Engineer: Which surface of the target does the binder cover?

Analyst: An exposed strand edge and the neighbouring helix of the C-terminal domain of a Flavobacteriaceae TonB protein. Both the structures and the binding outcomes here come from computation, with no measurement behind them.

Engineer: The target sequence is MKKALVFLLLVTVFSCKYFEAEKIASEDILNEELKSFNWNTVDAYPAFASCETLSSKEDRKACFENTLATHIAETFLAHRFIVTQSINDTVVMEFSVSEKGILALNHIKVDSLTIHEIPTIKTVLQESLETLPEIFPAIKRDQPVKTTFTLPLIVSVAE

The starting minibinder, our first incumbent, is MKKGLVNIQIFPFSASKKGGKRKFNAVFAYNDGVIVEELSAEEFAKQLLSLSEKNFKTAVALILKNMEDEEAKKEIIEKLKELRKELQ

Co-folded model of the target and the binder:
Amino acid sequence: MKKALVFLLLVTVFSCKYFEAEKIASEDILNEELKSFNWNTVDAYPAFASCETLSSKEDRKACFENTLATHIAETFLAHRFIVTQSINDTVVMEFSVSEKGILALNHIKVDSLTIHEIPTIKTVLQESLETLPEIFPAIKRDQPVKTTFTLPLIVSVAE
Amino acid sequence: MKKGLVNIQIFPFSASKKGGKRKFNAVFAYNDGVIVEELSAEEFAKQLLSLSEKNFKTAVALILKNMEDEEAKKEIIEKLKELRKELQ
Repeated sequence: MKKALVFLLLVTVFSCKYFEAEKIASEDILNEELKSFNWNTVDAYPAFASCETLSSKEDRKACFENTLATHIAETFLAHRFIVTQSINDTVVMEFSVSEKGILALNHIKVDSLTIHEIPTIKTVLQESLETLPEIFPAIKRDQPVKTTFTLPLIVSVAE
Repeated sequence: MKKGLVNIQIFPFSASKKGGKRKFNAVFAYNDGVIVEELSAEEFAKQLLSLSEKNFKTAVALILKNMEDEEAKKEIIEKLKELRKELQ
């Protein structure tokens, strides 16, 4: 009698967990949220003048991102940082390009060890933006619009 | 005390098509310069797998979150799964 009651209680606990998982993991709701996120896709990505002649939307995006990444990398390399212990960090840079073509580095995620070894890292990343050429903003329905994007910077010790 | 010059790698998580195949971009900065590489899906996946486990997890999470080309994302994820099986 009491062993059957304990068994019944265990079954009900498992059932509650399944109900919670089904409520959380409704695939139709998640698919709708993903579609809503994609409706903000622009007609043209932000671009440097050197990228404007490319015909494909994908090539223009890649040109913008590669040009930006190369510029950041060149600026960072020019500082020739030397560290006293091994670091291995993924620095996450969050950017926006305004309707006026102003690039902003809004957030930088950096591990504490990396900051300890390279205390100027955030300042150097911000400074790299000051020497960029003019940026044309993203376009949606013939209007300039704000965009946001992320670049990861993997920082490691040279061998 | 170990001293070392810092290197960086930047993965824009974007793809373009060259000769009908997707290419994935990586920017490498070493003590002698900056190199832009256009990688196949397999080459890109191998670069990700060469990272430390921490950096790999972060890079994959950023790919899933930020890569807008769903076909490119799917291709990378499939290549990562294939290559991990071979490493086991």

In which direction do binder substitutions Lys3 to Arg, Leu5 to Tyr, Ser16 to Ile and Tyr30 to Asp together push binding?

Analyst: Upward, in the prediction, so this mutant becomes the incumbent. Loop residue Tyr5 keeps leucine's contacts with target Arg80 and Ala158, and its broader ring also reaches Ile82. The other new side chains only graze the target. Binder Phe13 gains a backbone hydrogen bond to target Glu65. No single substitution can take the credit.

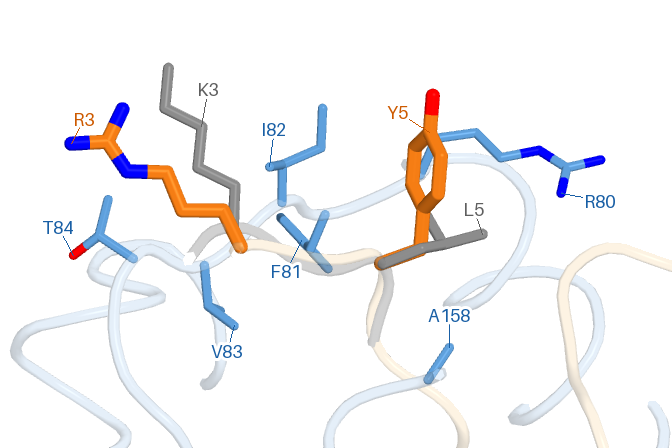
Leu5 to Tyr and Lys3 to Arg near target Arg80, Ile82 and Val83, with old side chains gray, new ones orange and target residues blue. Dashes in these pictures mark polar contacts in a single prediction; a bond that most other predictions lack is treated as absent in the text.

Engineer: Does Ser52 to Pro raise, lower or preserve binding?

Analyst: It preserves predicted binding, and the incumbent stays. Proline rests against target Asn88, which the loop serine only brushed, while binder Tyr5 loses contact with target Arg80.

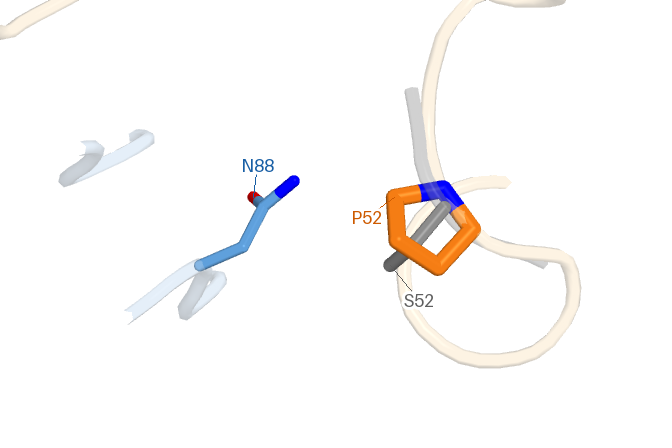
Ser52 to Pro beside target Asn88, with the old binder overlaid on the new pose.

Engineer: What's the outcome of Asp30 to Tyr?

Analyst: No meaningful predicted shift, so Asp30 stays. Either side chain at this strand position merely skims target Leu77. This reversal suggests that aspartate was not essential to the earlier gain.

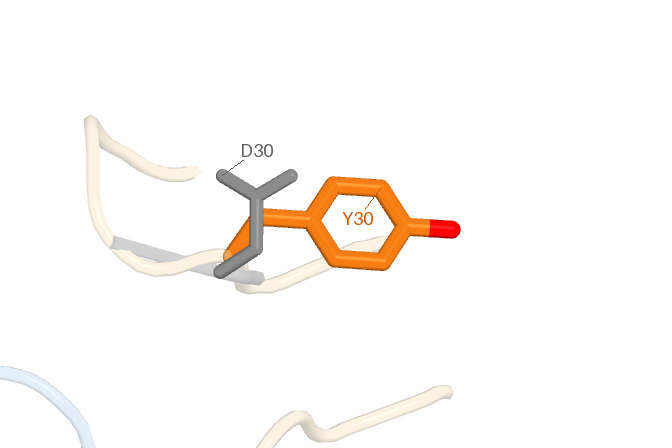
Asp30 to Tyr, with the old binder overlaid and no target residue close enough to draw.

Engineer: Stronger, weaker or unchanged with Gly4 to Val, Val27 to Ile, Asn31 to Gln and Asn66 to Phe?

Analyst: Unchanged in the model, and none is kept. Val4 adds contact with target Val157, and Ile27 still meets target Ala69. Gln31 loses the hydrogen bond to target Arg80, while Phe66 trades one to target Thr150 for packing. Gains and losses may cancel.

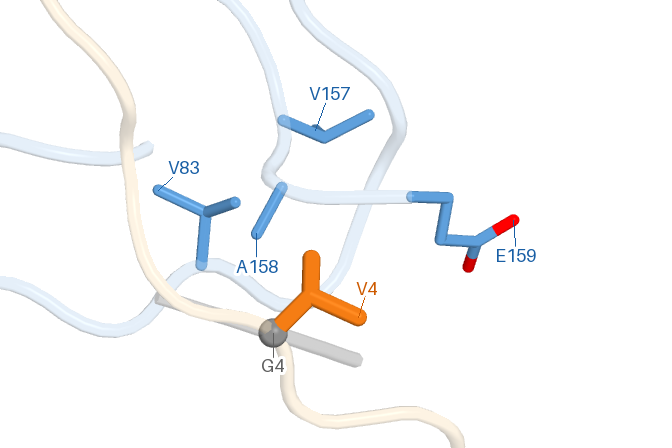
Gly4 to Val near target Val83 and Val157.

Engineer: So if I introduce Asp30 to Asn, Leu51 to Arg, Ser52 to Val and Asn55 to Ser, does binding go down?

Analyst: Yes, predicted binding drops sharply, and the incumbent stands. Helix residue Asn55 hydrogen-bonds to target Asn88 and Thr90, whereas the shorter serine hardly reaches Asn88. Arg51 puts a charge beside hydrophobic target Ile154, and binder Lys54 loses its salt bridge to target Asp111. Any of these could contribute.

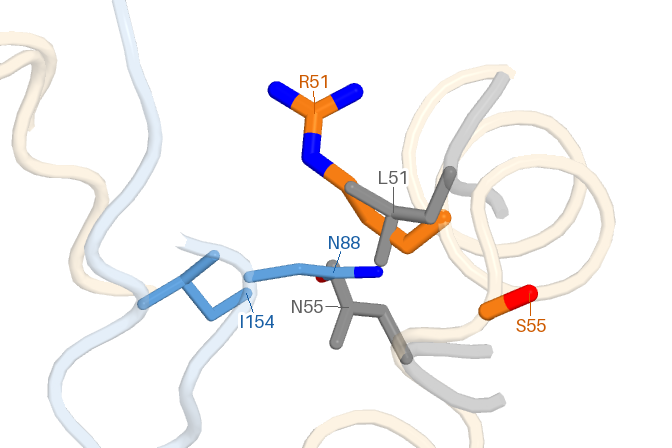
Asn55 to Ser and Leu51 to Arg near target Asn88 and Ile154, with the old binder overlaid.

Engineer: Gain, loss or no change from Tyr5 to Phe, Val6 to Tyr, Ala15 to Gly and Asn31 to Gln?

Analyst: No computed change, so we keep the incumbent. Tyr6, on the first strand, stays against target Phe76 and Phe81, exchanging Val83 and Val155 for Leu77 and Val157. That hydrophobic patch seems to accommodate a ring. Phe5 loses its side-chain contacts, Gln31 loses its hydrogen bond, and position 15 makes no steady contact either way.

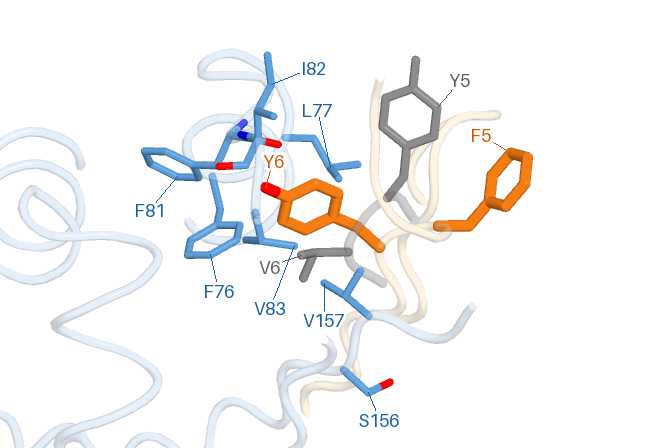
Val6 to Tyr and Tyr5 to Phe near target Phe76, Leu77 and Phe81, with the old binder overlaid.

Engineer: Which way does Gln9 to Asn push binding?

Analyst: Nowhere; the prediction stays put, as does the incumbent. The shorter side chain stops touching target Ile154, but the backbone hydrogen bond to it survives. Strand pairing probably matters more here than side-chain length.

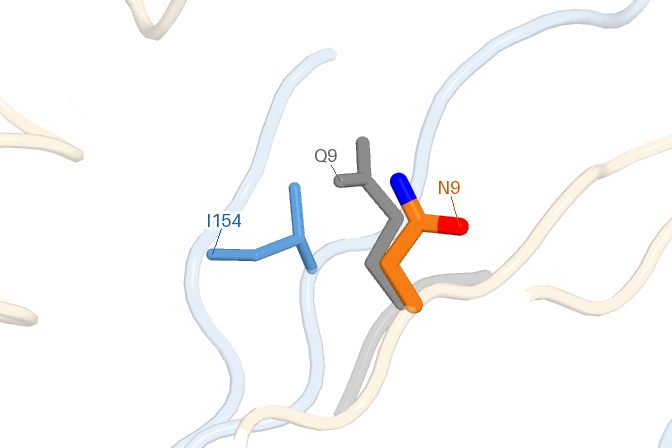
Gln9 to Asn beside target Ile154, with the old binder overlaid.

Engineer: Does Pro12 to Leu raise, lower or preserve binding?

Analyst: It raises predicted binding substantially, making this mutant the incumbent. Proline, in the loop after the first strand, touched only target Glu65. Leucine extends along the target helix to Asn66 and Ala69 as well. Its longer nonpolar side chain probably covers that surface better, and removing the proline ring may also let the loop settle.

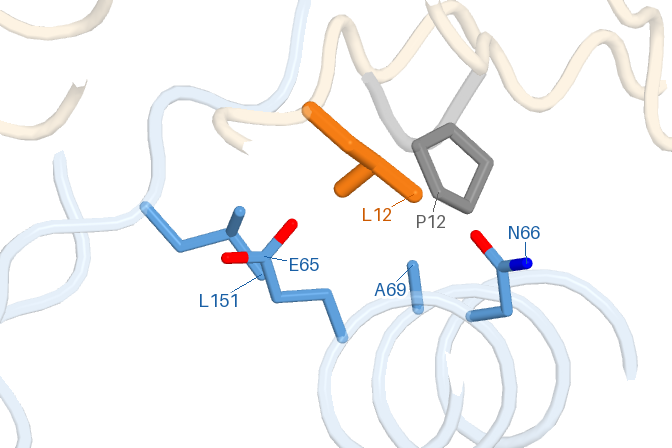
Pro12 to Leu beside target Glu65, Asn66 and Ala69.

Engineer: What comes of Tyr5 to Leu, Val27 to Phe, Lys54 to Arg and Ile77 to Glu?

Analyst: A predicted reduction, so all are dropped. Helix residue Ile77 lay against target Leu30, Glu33 and Leu34. Glutamate leaves that patch, plausibly because it suits neither leucines nor another acid. Leu5 loses target Ile82 and Ala158, and Arg54 keeps its salt bridge but nears target Lys109, a like charge. Phe27 gains contacts, and the separate effects cannot be untangled.

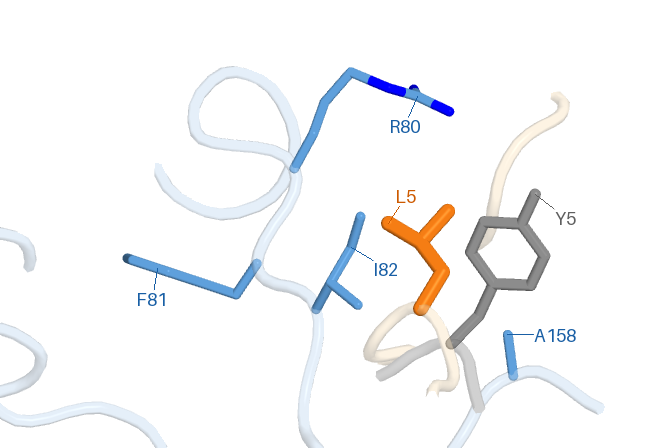
Tyr5 to Leu near target Arg80, Ile82 and Ala158.

Engineer: Where does Arg3 to Thr belong: stronger, weaker or no change?

Analyst: No change is predicted, and Arg3 remains. Both residues only brush target Val83 from the binder's N-terminal loop, so there seems little to lose.

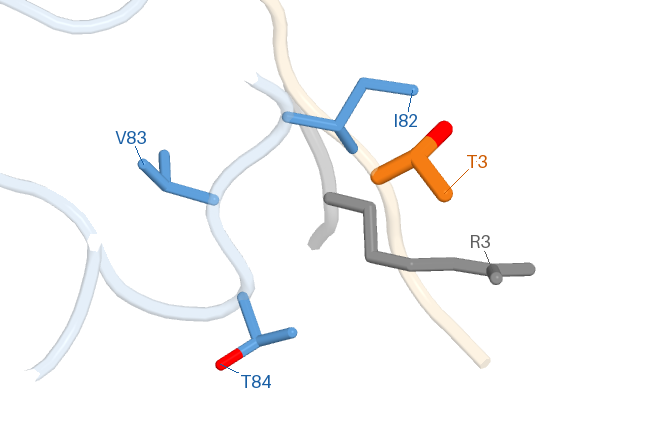
Arg3 to Thr near target Ile82, Val83 and Thr84.

Engineer: If I introduce Gln9 to Ile, Leu12 to Phe, Phe13 to Gly and Ile63 to Val, does binding go down?

Analyst: Yes, it drops in the model, and the incumbent holds. Ile9 and Phe12 retain their predecessors' contacts and add some. Gly13, however, gives up target Leu151, Pro152 and the hydrogen bond to Glu65, while the smaller Val63 recedes from target Pro152. A looser loop or thinner packing could be responsible, though neither is isolated.

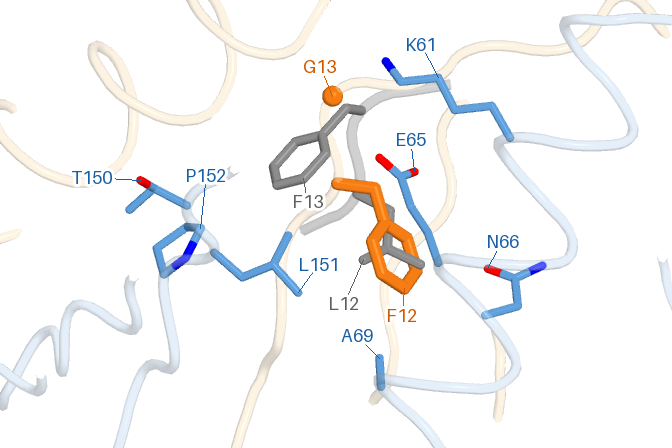
Leu12 to Phe and Phe13 to Gly near target Glu65, Ala69, Leu151 and Pro152.

Engineer: Gain, loss or no change from Gly33 to Gln?

Analyst: No predicted change, so glycine stays. This strand position sits at the rim, and even the longer glutamine only skims target Leu77.

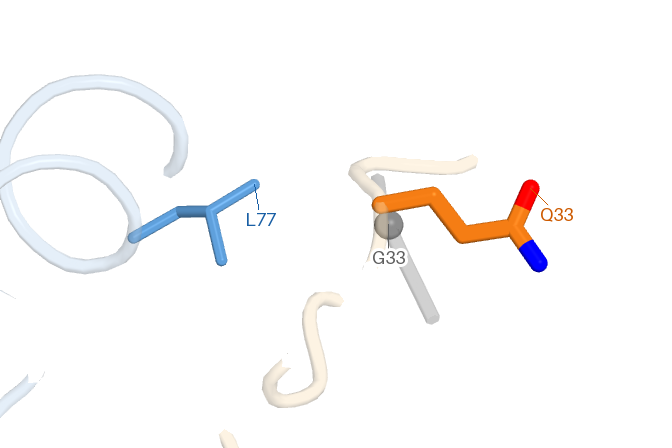
Gly33 to Gln near target Leu77.

Engineer: In which direction do Ile10 to Leu, Asp30 to Tyr, Lys57 to Pro and Thr58 to Lys move binding?

Analyst: Neither way, by the computation, and none is adopted. Leu10 fills the same hydrophobic site between target Ala69, Leu151 and Leu153, and Tyr30 remains peripheral. In the binder helix, Pro57 loses target Ile29, while Lys58 adds a hydrogen bond to the backbone of target Thr90, perhaps compensating.

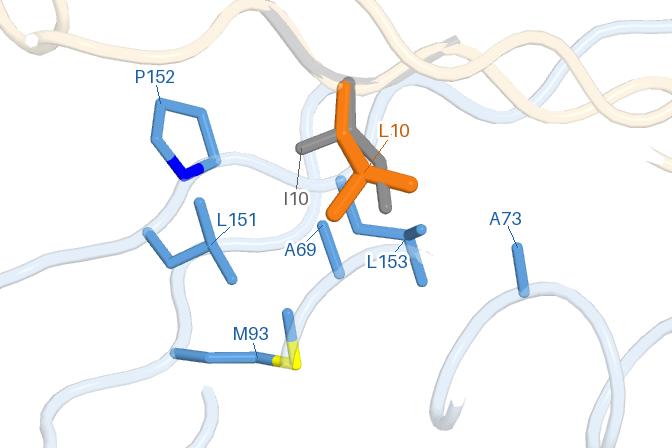
Ile10 to Leu among target Ala69, Leu151 and Leu153.

Engineer: Do Gly4 to Ala, Phe13 to Ile, Asp30 to Pro and Leu64 to Val raise, lower or preserve binding?

Analyst: They lower predicted binding greatly, and the incumbent stays. Ala4 keeps its backbone bond to target Val83, but Ile13 loses the close contacts of phenylalanine, Val64 leaves target Glu33, and binder Leu12 slips off target Ala69. Proline lacks a backbone NH and may distort the strand at position 30. The blame cannot be assigned to any one of them.

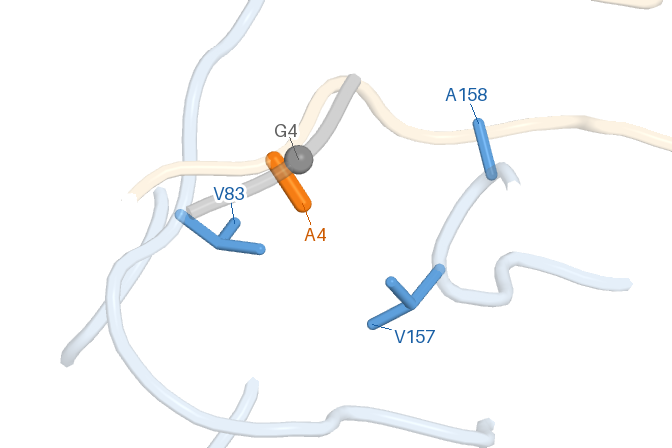
Gly4 to Ala near target Val83, Val157 and Ala158.

Engineer: What's the outcome of Phe13 to Pro?

Analyst: No meaningful shift in predicted binding, so Phe13 stays. Proline still touches target Glu65 but loses the hydrogen bond and the contacts with Leu151 and Pro152. Losing the aromatic ring therefore seems insufficient to explain the earlier drops. Proline's rigidity may compensate, but the contacts don't settle it.

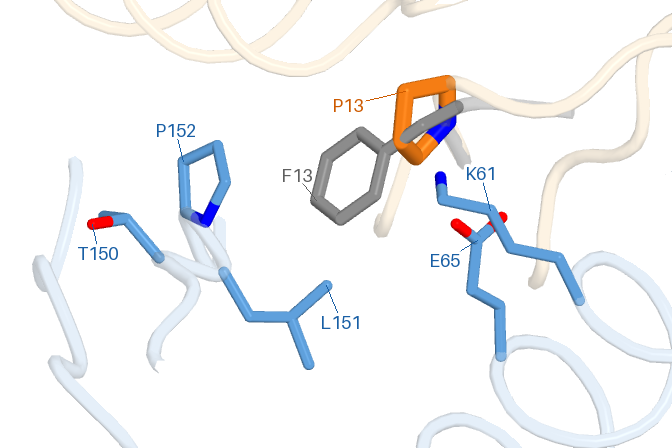
Phe13 to Pro near target Glu65, Leu151 and Pro152.

Engineer: And Asn55 to Tyr: stronger, weaker or no change?

Analyst: A much weaker binder in the prediction, and it is discarded. Tyrosine touches target Asn88, Asp89 and Thr90, and hydrogen-bonds to Asp111 and the Asn88 backbone. Yet asparagine's bonds to Thr90 vanish. Serine lost them too, suggesting that this site needs the reach and geometry of the small amide.

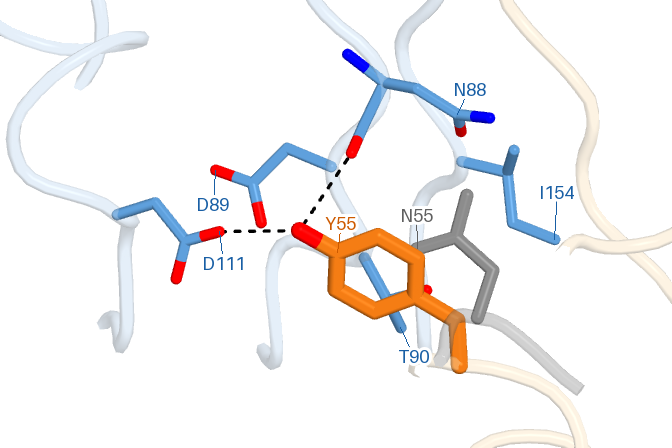
Asn55 to Tyr near target Asn88, Thr90 and Asp111.

Engineer: Which design comes out best overall?

Analyst: The one carrying Lys3 to Arg, Leu5 to Tyr, Pro12 to Leu, Ser16 to Ile and Tyr30 to Asp, predicted to bind far better than the start: MKRGYVNIQIFLFSAIKKGGKRKFNAVFADNDGVIVEELSAEEFAKQLLSLSEKNFKTAVALILKNMEDEEAKKEIIEKLKELRKELQ

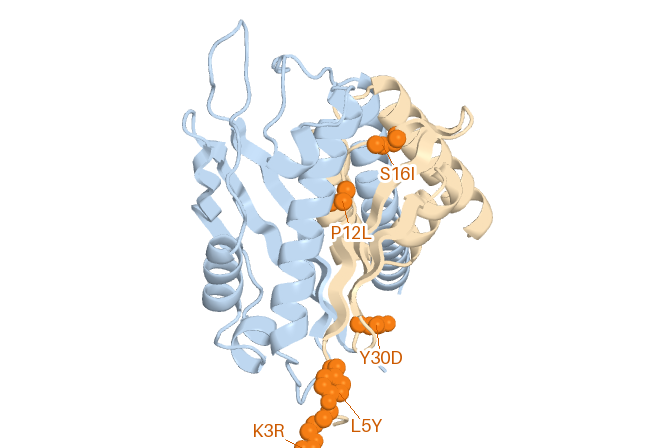
The final complex, with the target pale blue, the binder pale orange and side chains that differ from the start as orange spheres.

Engineer: What does this target want from a binder?

Analyst: The predictions favor a binder strand paired through its backbone with target Ile154 and Ser156, with hydrophobic residues at binder positions 6, 8 and 10 facing target Phe76, Leu151 and Leu153. The clearest single preferences are leucine over proline at binder position 12, against the target helix, and asparagine at 55, bonded to target Asn88 and Thr90.

Less certainly, they favor keeping binder Ile77 against target Leu30 and Leu34, and a positive charge at binder position 54 beside target Asp111. Binder positions 3, 33 and 52 tolerate the changes tried singly. Avoid tyrosine at 55, and be wary of serine there, glycine or isoleucine at 13, proline at 30 and glutamate at 77, though these appear only in combined mutants. Extra contacts alone do not ensure stronger predicted binding.